Editing a nanobody against an ACB domain

The nanobody covered a largely helical surface on a eukaryotic ACB domain-containing protein, where leucines and aromatic side chains lay among lysines and a few acidic residues. All structures and binding outcomes described here were computed, not measured.

Target sequence: MANTGCQVTARAAICRFARFSVSRFLINLYTMSLDERFNKAAENVKNLKSKPSDEDLLELYGLFKQATVGDVNTSAPGLLDLKGKAKWNAWNGRKGLSQDQAKEQYIAKADSLVSSLGLA

Starting nanobody: QVQLVESGGGLVQAGDSLTLSCAASGRTDGINLMGWFRQHPGKEREFVASITVRTGRLYYADSVKGRFTISRDDVKNMVYLQMNSLKPEDTAVYYCAADEVGLLPYNSDWYDYWGQGTQVTVSS

The predicted pose of the binder on its target:
């Protein structure tokens, strides 16, 4: 009995492996893992109907770096690099969040933007 | 840390095809988005096409849809732009670009790494 033959049903009690797989499969049907939700949020941001504000984009940038790298680990850019400074400051401003906390905050921000701007 | 080098530009006739290549080197393992922009004389850079590294999702400017194809070779760290049915209005300097975060595929301000550019000239 391949996993492909055990459909998610309330009546799958016959298959011992399918019952374990159904339980895990039902969890996946009702919840996505944090990483799956984070990756989906990142894809959604790329597909917003209109461009978010620079402030919102910097927030997403800082949270993404905190989520994937952790605390800022580079020196601040030079004073003439205004865009680099803004990005670095956004990342540095999230210092201390765990990577999982940053993923949760990224998802919340992305969902807010999807609600307000729409998906293309 | 990431270096991008374009090649394949040149002078062609309207209706011709041309393939641009972009070689990425350095610390490329963190790159999530690669793409092509172009700059017409006296204008700002405009988006052409991009590809997400992990998922392979493609983005195109409306002006090039159906004529241009972006593709990527993971093994060689190469990105290609196949340009078919070229028009004089495609004349521009073409830039390869890449970014670690990849927030906005269409917006040049959100790409951190850039090549030197390669000239494409399409004569009538």
């Amino acid at each position: 009995m391949a996993n492909t033959g055990c459909q998610v049903t309330a009546r799958a009690a016959i298959c011992r492996f399918a019952r374990f797989s159904v339980s895990r499969f039902l969890i996946n049907l009702y919840t996505m893992s944090l990483d799956e939700r984070f990756n989906k949020a990142a894809e959604n941001v790329k597909n917003l109907k209109s461009k978010p504000s620079d402030e919102d984009l910097l927030e997403l940038y800082g949270l993404f770096k905190q989520a994937t790298v952790g605390d800022v680990n580079t020196s601040a850019p030079g004073l003439l690099d205004l865009k680099g400074k803004a990005k670095w400051n956004a990342w540095n401003g999230r210092k201390g969040l765990s990577q999982d906390q940053a993923k949760e905050q990224y998802i919340a921000k992305a969902d807010s933007l999807v609600s307000s701007l729409g998906l293309a | 840390q990431v270096q991008l080098v374009e090649s394949g530009g040149g002078l062609v006739q309207a209706g011709d095809s041309l393939t641009l290549s972009c070689a990425a080197s350095g610390r490329t393992d963190g790159i999530n988005l690669m793409g092509w922009f172009r700059q017409h004389p006296g204008k700002e850079r405009e988006f052409v096409a991009s590809i997400t590294v992990r998922t392979g999702r493609l983005y195109y400017a409306d002006s090039v849809k159906g004529r241009f194809t972006i593709s990527r070779d993971d093994v060689k760290n190469m990105v290609y732009l196949q340009m078919n049915s070229l028009k004089p209005e495609d004349t521009a300097v073409y830039y390869c670009a890449a970014d670690e975060v990849g927030l906005l595929p269409y917006n040049s301000d959100w790409y951190d790494y850039w090549g030197q550019g390669t000239q494409v000239t399409v004569s009538s």

Numbering runs sequentially along each chain, not by an antibody scheme. In the starting model, the binder's CDR3 lay across target Leu57, Tyr61 and Phe64 and reached Lys65, Lys83 and Lys87, while CDR2 met target Glu43, Lys46 and Asn47. Every edit was to the binder and was judged against the parent sequence, the best design up to that round.

1. Tyr59→His in CDR2 and Glu100→Lys in CDR3 decreased predicted affinity. His59 kept the tyrosine's contacts with target Lys46 and Asn47, but Lys100 gave up the salt bridge to target Lys65, and binder Asp109 lost its own to Lys83. Reversing a charge near a lysine was the likelier cause, though it was not tested alone.

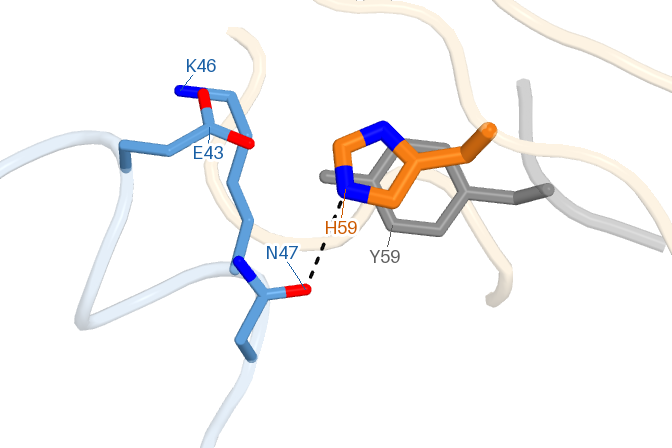
Tyr59→His near target Glu43, Lys46 and Asn47, with the old side chain gray, the new one orange and target residues blue. Each close-up shows one of several predicted models, with close polar atoms joined by dashes; a bond that most other predictions lack is treated as absent in the text.

2. Arg54→Lys in CDR2 was superior by the score and became the parent sequence. Both side chains only grazed target Asn39. Nearby, binder Thr55 gained packing on target Glu43, and Arg57 and Tyr59 on Asn47, so the benefit may have been indirect.

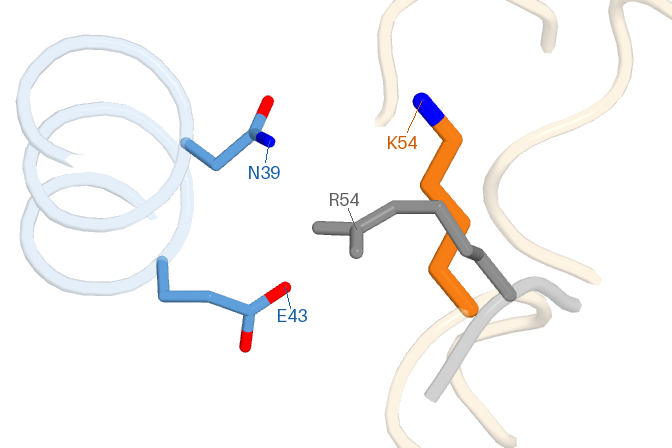
Arg54→Lys with target Asn39 and Glu43.

3. With Leu58→Pro in CDR2 and Asp99→Gly and Gly102→Pro in CDR3, predicted affinity increased, and all were carried forward. Positions 58 and 99 made no lasting contact before or after. Gly102 had only brushed target Lys46, whereas Pro102 packed against Phe64 and may have stiffened the loop, though its share of the gain was not isolated. The new packing by binder Thr55 and Arg57 disappeared.

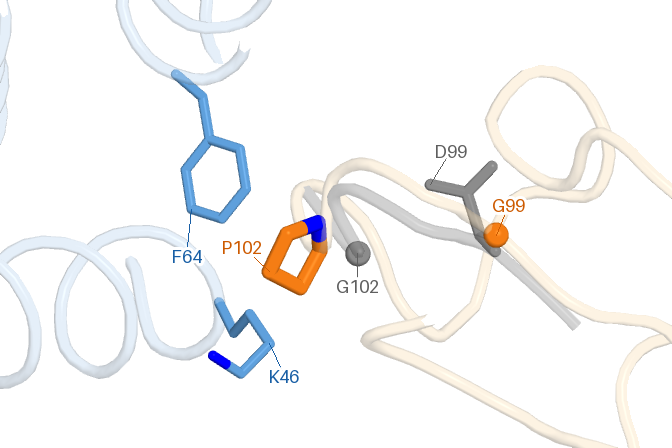
Gly102→Pro and Asp99→Gly with target Lys46 and Phe64.

4. Glu100→Gln with Leu103→Asn, both in CDR3, was far inferior by the score. Gln100 replaced the salt bridge with hydrogen bonds to target Tyr61 and Lys65. Leu103 had nestled against target Leu57, Leu60 and Tyr61; Asn103 held only Leu57, adding a hydrogen bond to its backbone. The new polar contacts apparently could not repay the lost charge and hydrophobic packing.

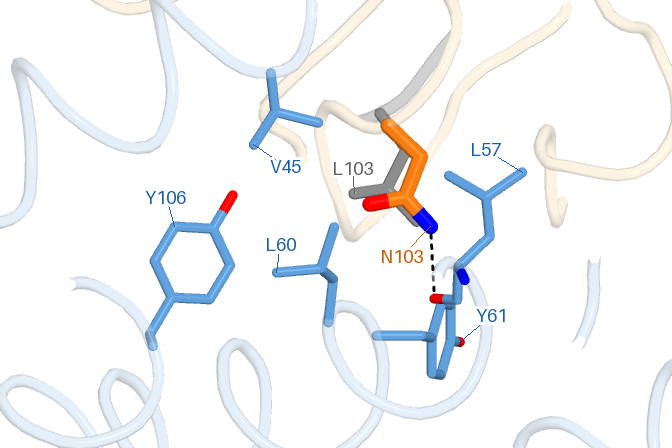
Leu103→Asn among target Val45, Leu57, Leu60, Tyr61 and Tyr106.

5. Leu104→Ala left predicted affinity essentially unchanged, and the parent sequence stayed. The leucine had rested on target Lys51 and Leu57, while alanine only skimmed Lys46 and Leu57, and binder Thr55 gained a hydrogen bond to Glu43. Bulk at position 104 seemed dispensable.

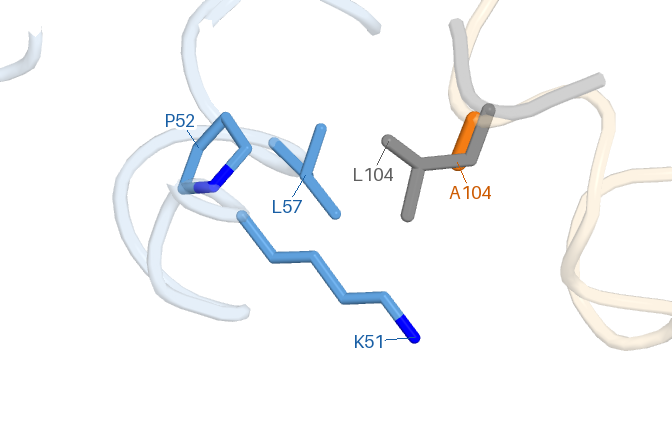
Leu104→Ala beside target Lys51, Pro52 and Leu57.

6. Leu104→Ala together with Trp110→Phe increased predicted affinity, giving a new parent sequence. Phe110 kept the tryptophan's packing on target Leu57, Leu58 and Tyr61 but released Lys87, and Ala104 sat on Leu57. Binder Pro102 and Tyr111 gained backbone hydrogen bonds to target Lys46 and Lys87 respectively, and binder Tyr106 met Lys51. Since the alanine alone had been neutral, the smaller ring probably let CDR3 settle better, perhaps with the alanine's help.

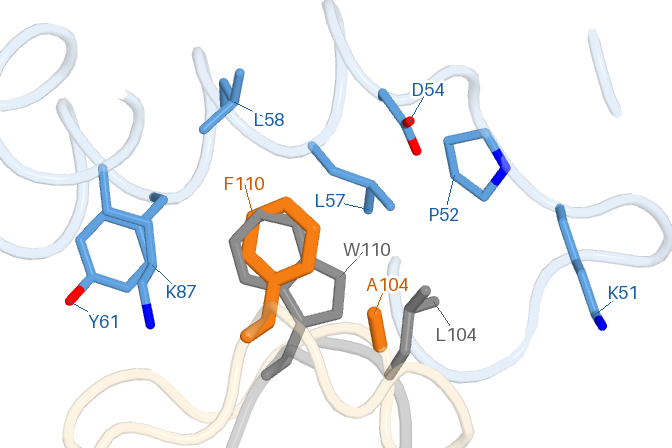
Trp110→Phe and Leu104→Ala with target Lys51, Leu57, Leu58, Tyr61 and Lys87.

7. After Arg57→His, Tyr59→Glu and Pro102→Tyr, predicted affinity decreased sharply. Both CDR2 positions came away from the target, losing their hydrogen bonds to Asn47. Tyr102 leaned on target Lys46 without the proline's backbone hydrogen bond or Phe64 contact, and binder Pro105 left Lys46. The damage could not be assigned to a single edit.

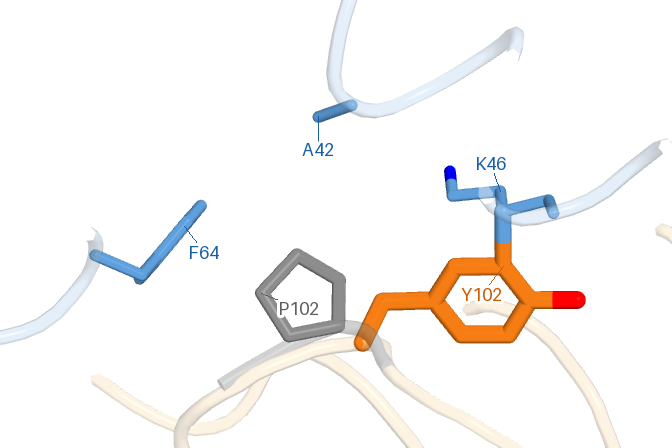
Pro102→Tyr with target Ala42, Lys46 and Phe64.

8. Asn32→Leu in CDR1, with Leu103→Phe and Asp112→Gln in CDR3, was far inferior by the score. In the parent sequence, Asn32 had lain just within reach of target Phe64, Leu103 had occupied the hydrophobic patch, and Asp112 had bonded to Tyr61 and Lys87. The variant could not be placed reliably on the target, so no new contacts explained the result.

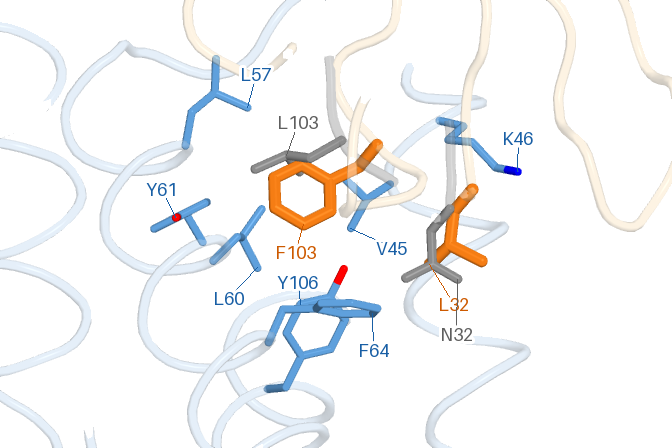
Leu103→Phe and Asn32→Leu with target Leu57, Leu60, Tyr61 and Phe64.

9. Thr55→Tyr, Asn107→Phe and Tyr111→Trp brought a large decrease in predicted affinity. Phe107 packed on target Lys51, Pro52 and Leu57, where asparagine had made little contact. However, Tyr55 lost target Glu43, Trp111 lost the backbone bond to Lys87, and binder Pro102, Ala104 and Pro105 shed contacts too. The added bulk may have shifted CDR3.

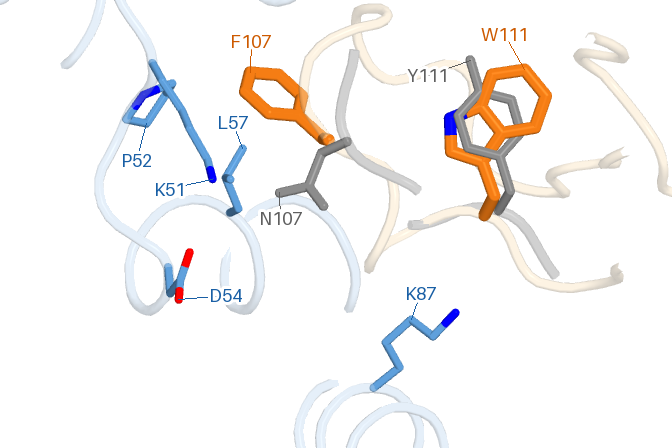
Asn107→Phe and Tyr111→Trp with target Lys51, Pro52, Leu57 and Lys87.

10. Asp109→Tyr was inferior by the score. The ring spread over target Leu58, Lys83 and Lys87 and hydrogen-bonded to the Lys83 backbone, but the salt bridge to Lys83 was gone, as was binder Tyr111's bond to Lys87. Between these lysines, charge appeared to be worth more than extra packing.

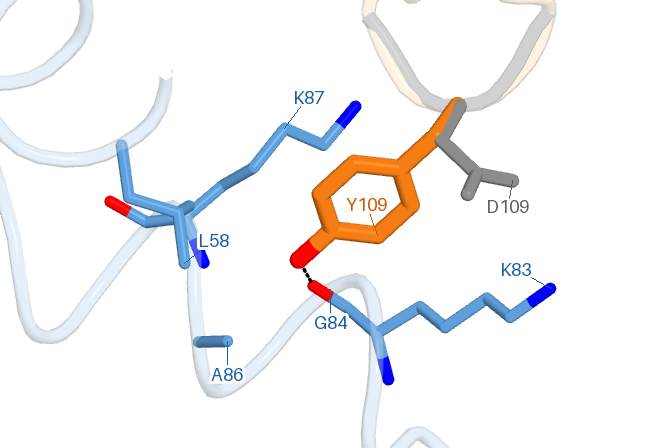
Asp109→Tyr with target Leu58, Lys83 and Lys87.

11. Predicted affinity decreased steeply with Pro102→Gly, Asp109→Ser and Phe110→Trp. Gly102 no longer reached target Phe64, and Ser109, short and uncharged, scarcely met Lys83 or Lys87. Trp110 regained Lys87, but binder Tyr111 and Asp112 lost their hydrogen bonds to Lys87 and Tyr61. Each edit plausibly contributed.

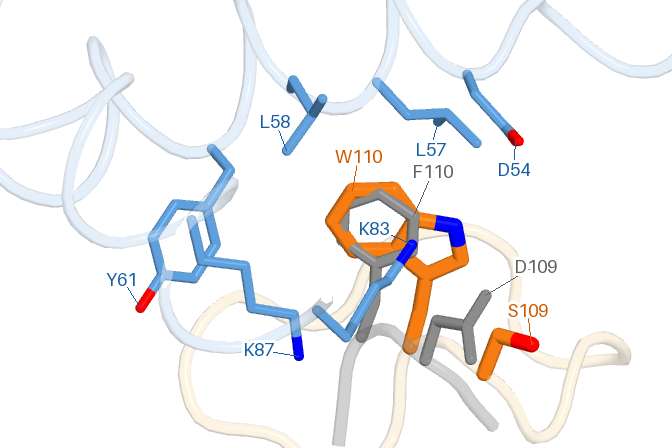
Phe110→Trp and Asp109→Ser with target Leu57, Leu58, Tyr61, Lys83 and Lys87.

12. Arg57→Tyr was about level by the score and was not kept. The arginine's hydrogen bond to target Asn47 vanished with nothing in its place, and so did binder Pro102's backbone bond to Lys46. Neither seemed essential.

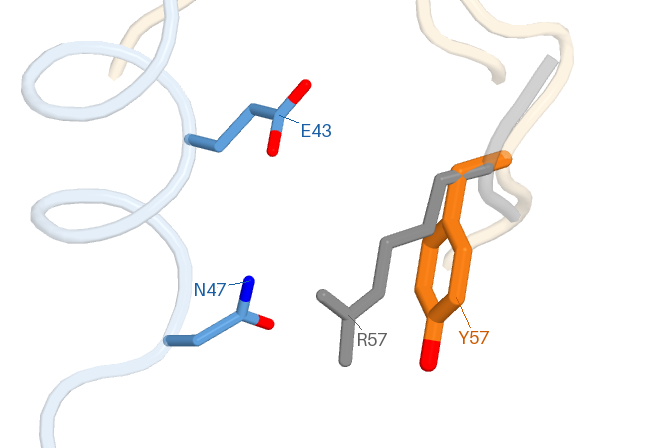
Arg57→Tyr near target Glu43 and Asn47.

13. Leu103→Phe, this time alone, greatly decreased predicted affinity. The ring retained target Leu57, Leu60 and Tyr61 and added Val45, yet binder Val101 came off Lys65, and Pro102 and Pro105 off Lys46. The site seemed sensitive to shape, with the larger side chain displacing its neighbors in the loop.

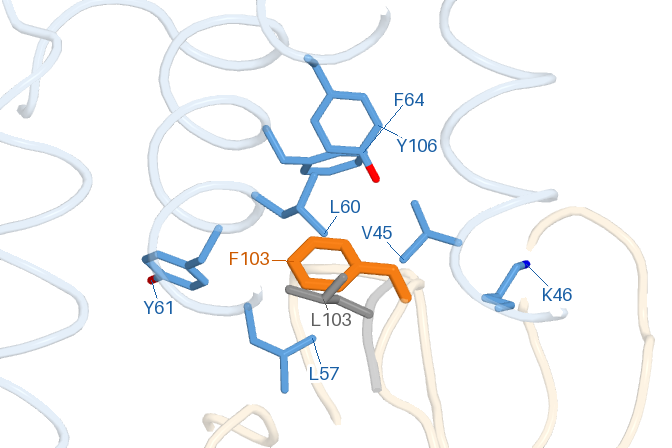
Leu103→Phe among target Val45, Lys46, Leu57, Leu60 and Tyr61.

14. The combination of Arg57→Pro, Pro102→Tyr and Asn107→Asp was far inferior by the score. Pro57 lost target Asn47, while Tyr102 packed on Ala42, Lys46 and Phe64 and hydrogen-bonded to Lys46. Asp107 formed a salt bridge with target Lys51 but sat close to the like-charged Asp54. That repulsion, or losing the proline's backbone restraint at 102, may have outweighed the gains.

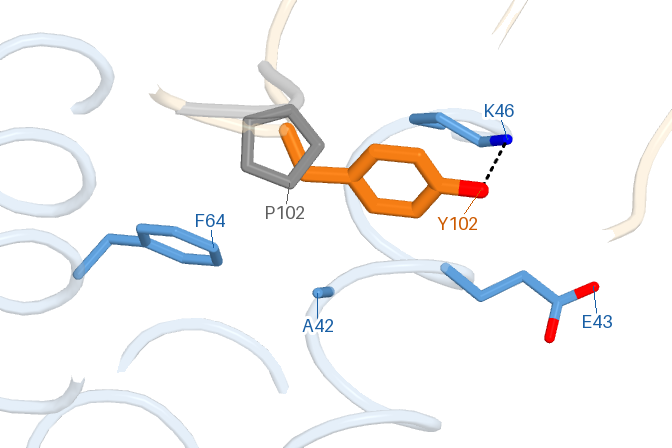
Pro102→Tyr with target Ala42, Glu43, Lys46 and Phe64.

15. Leu103→Met with Asn107→Glu caused a large decrease in predicted affinity. Methionine touched the same target residues as leucine, and Glu107 gained a salt bridge to target Lys51 while binder Tyr106 lost its packing there. These contacts did little to explain so large a drop, though flexible methionine may have fitted less snugly than branched leucine.

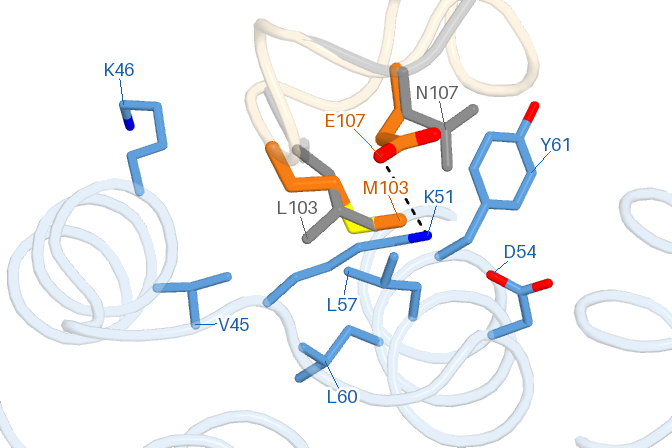
Leu103→Met and Asn107→Glu with target Lys51, Asp54, Leu57, Leu60 and Tyr61.

16. Val101→Met, Pro102→His and Pro105→Trp were together far inferior by the score. Met101 traded target Phe64 and Lys65 for Leu57, His102 left Lys46 and reached Leu60 and the target's Tyr106, and Trp105 stayed on Lys46. Binder Arg57 gained a salt bridge to Glu43, but Glu100 lost its bridge to Lys65 and Leu103 slipped off Tyr61, suggesting that the larger residues had rearranged the loop.

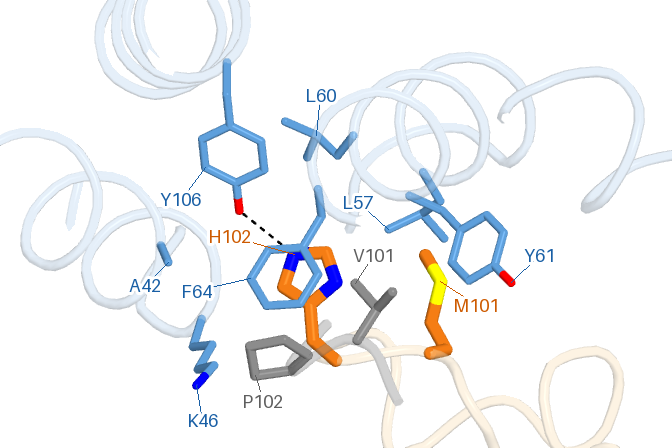
Pro102→His and Val101→Met with target Lys46, Leu57, Leu60, Tyr61, Phe64 and Tyr106.

17. Tyr106→Ser in the binder's CDR3 made no appreciable difference to predicted affinity and was not adopted. Serine gave up most of the packing on target Lys51, while binder Arg57 and Tyr59 picked up polar contacts with Glu43. The ring was either dispensable or compensated for.

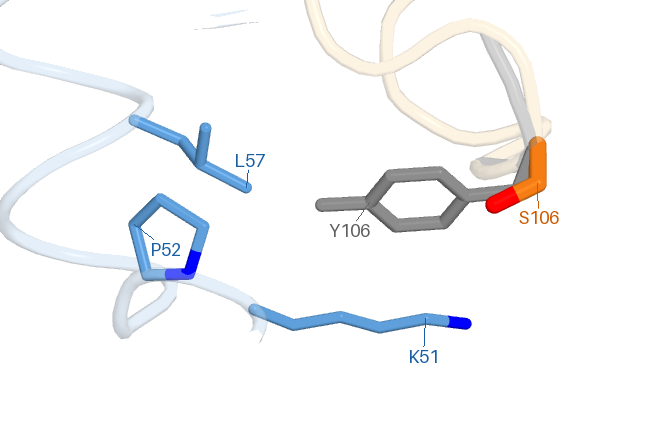
Tyr106→Ser beside target Lys51, Pro52 and Leu57.

The best design overall was the parent sequence from round 6, carrying Arg54→Lys, Leu58→Pro, Asp99→Gly, Gly102→Pro, Leu104→Ala and Trp110→Phe. It was far superior to the start by the score, and its interface was modelled with confidence.

Final nanobody: QVQLVESGGGLVQAGDSLTLSCAASGRTDGINLMGWFRQHPGKEREFVASITVKTGRPYYADSVKGRFTISRDDVKNMVYLQMNSLKPEDTAVYYCAAGEVPLAPYNSDFYDYWGQGTQVTVSS

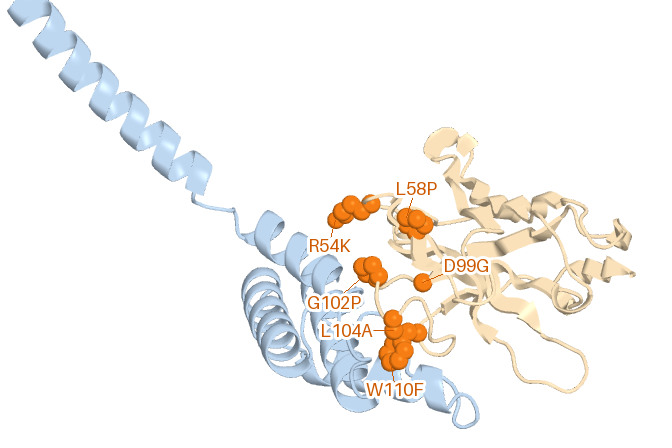
The final complex, with the target pale blue, the binder pale orange and side chains that differ from the start shown as orange spheres.

For this target, the predictions favored a CDR3 that laid modestly sized hydrophobic side chains over target Leu57, Leu58, Leu60, Tyr61 and Phe64: binder Val101, Pro102, Leu103 and Phe110. Every design that replaced Leu103 or Pro102 fared far worse, although only Leu103→Phe was tested alone. Around that core they favored acidic residues, with binder Glu100, Asp109 and Asp112 facing target Lys65, Lys83 and Lys87 respectively; the clearest evidence was at 109. In CDR2, binder Tyr59 rested on target Lys46 and Asn47, while positions 57, 104 and 106 tolerated the substitutions tried singly. The predictions argued against enlarging the core side chains, giving up salt bridges for neutral contacts and, less certainly, placing bulk or an acid at binder position 107, near target Asp54.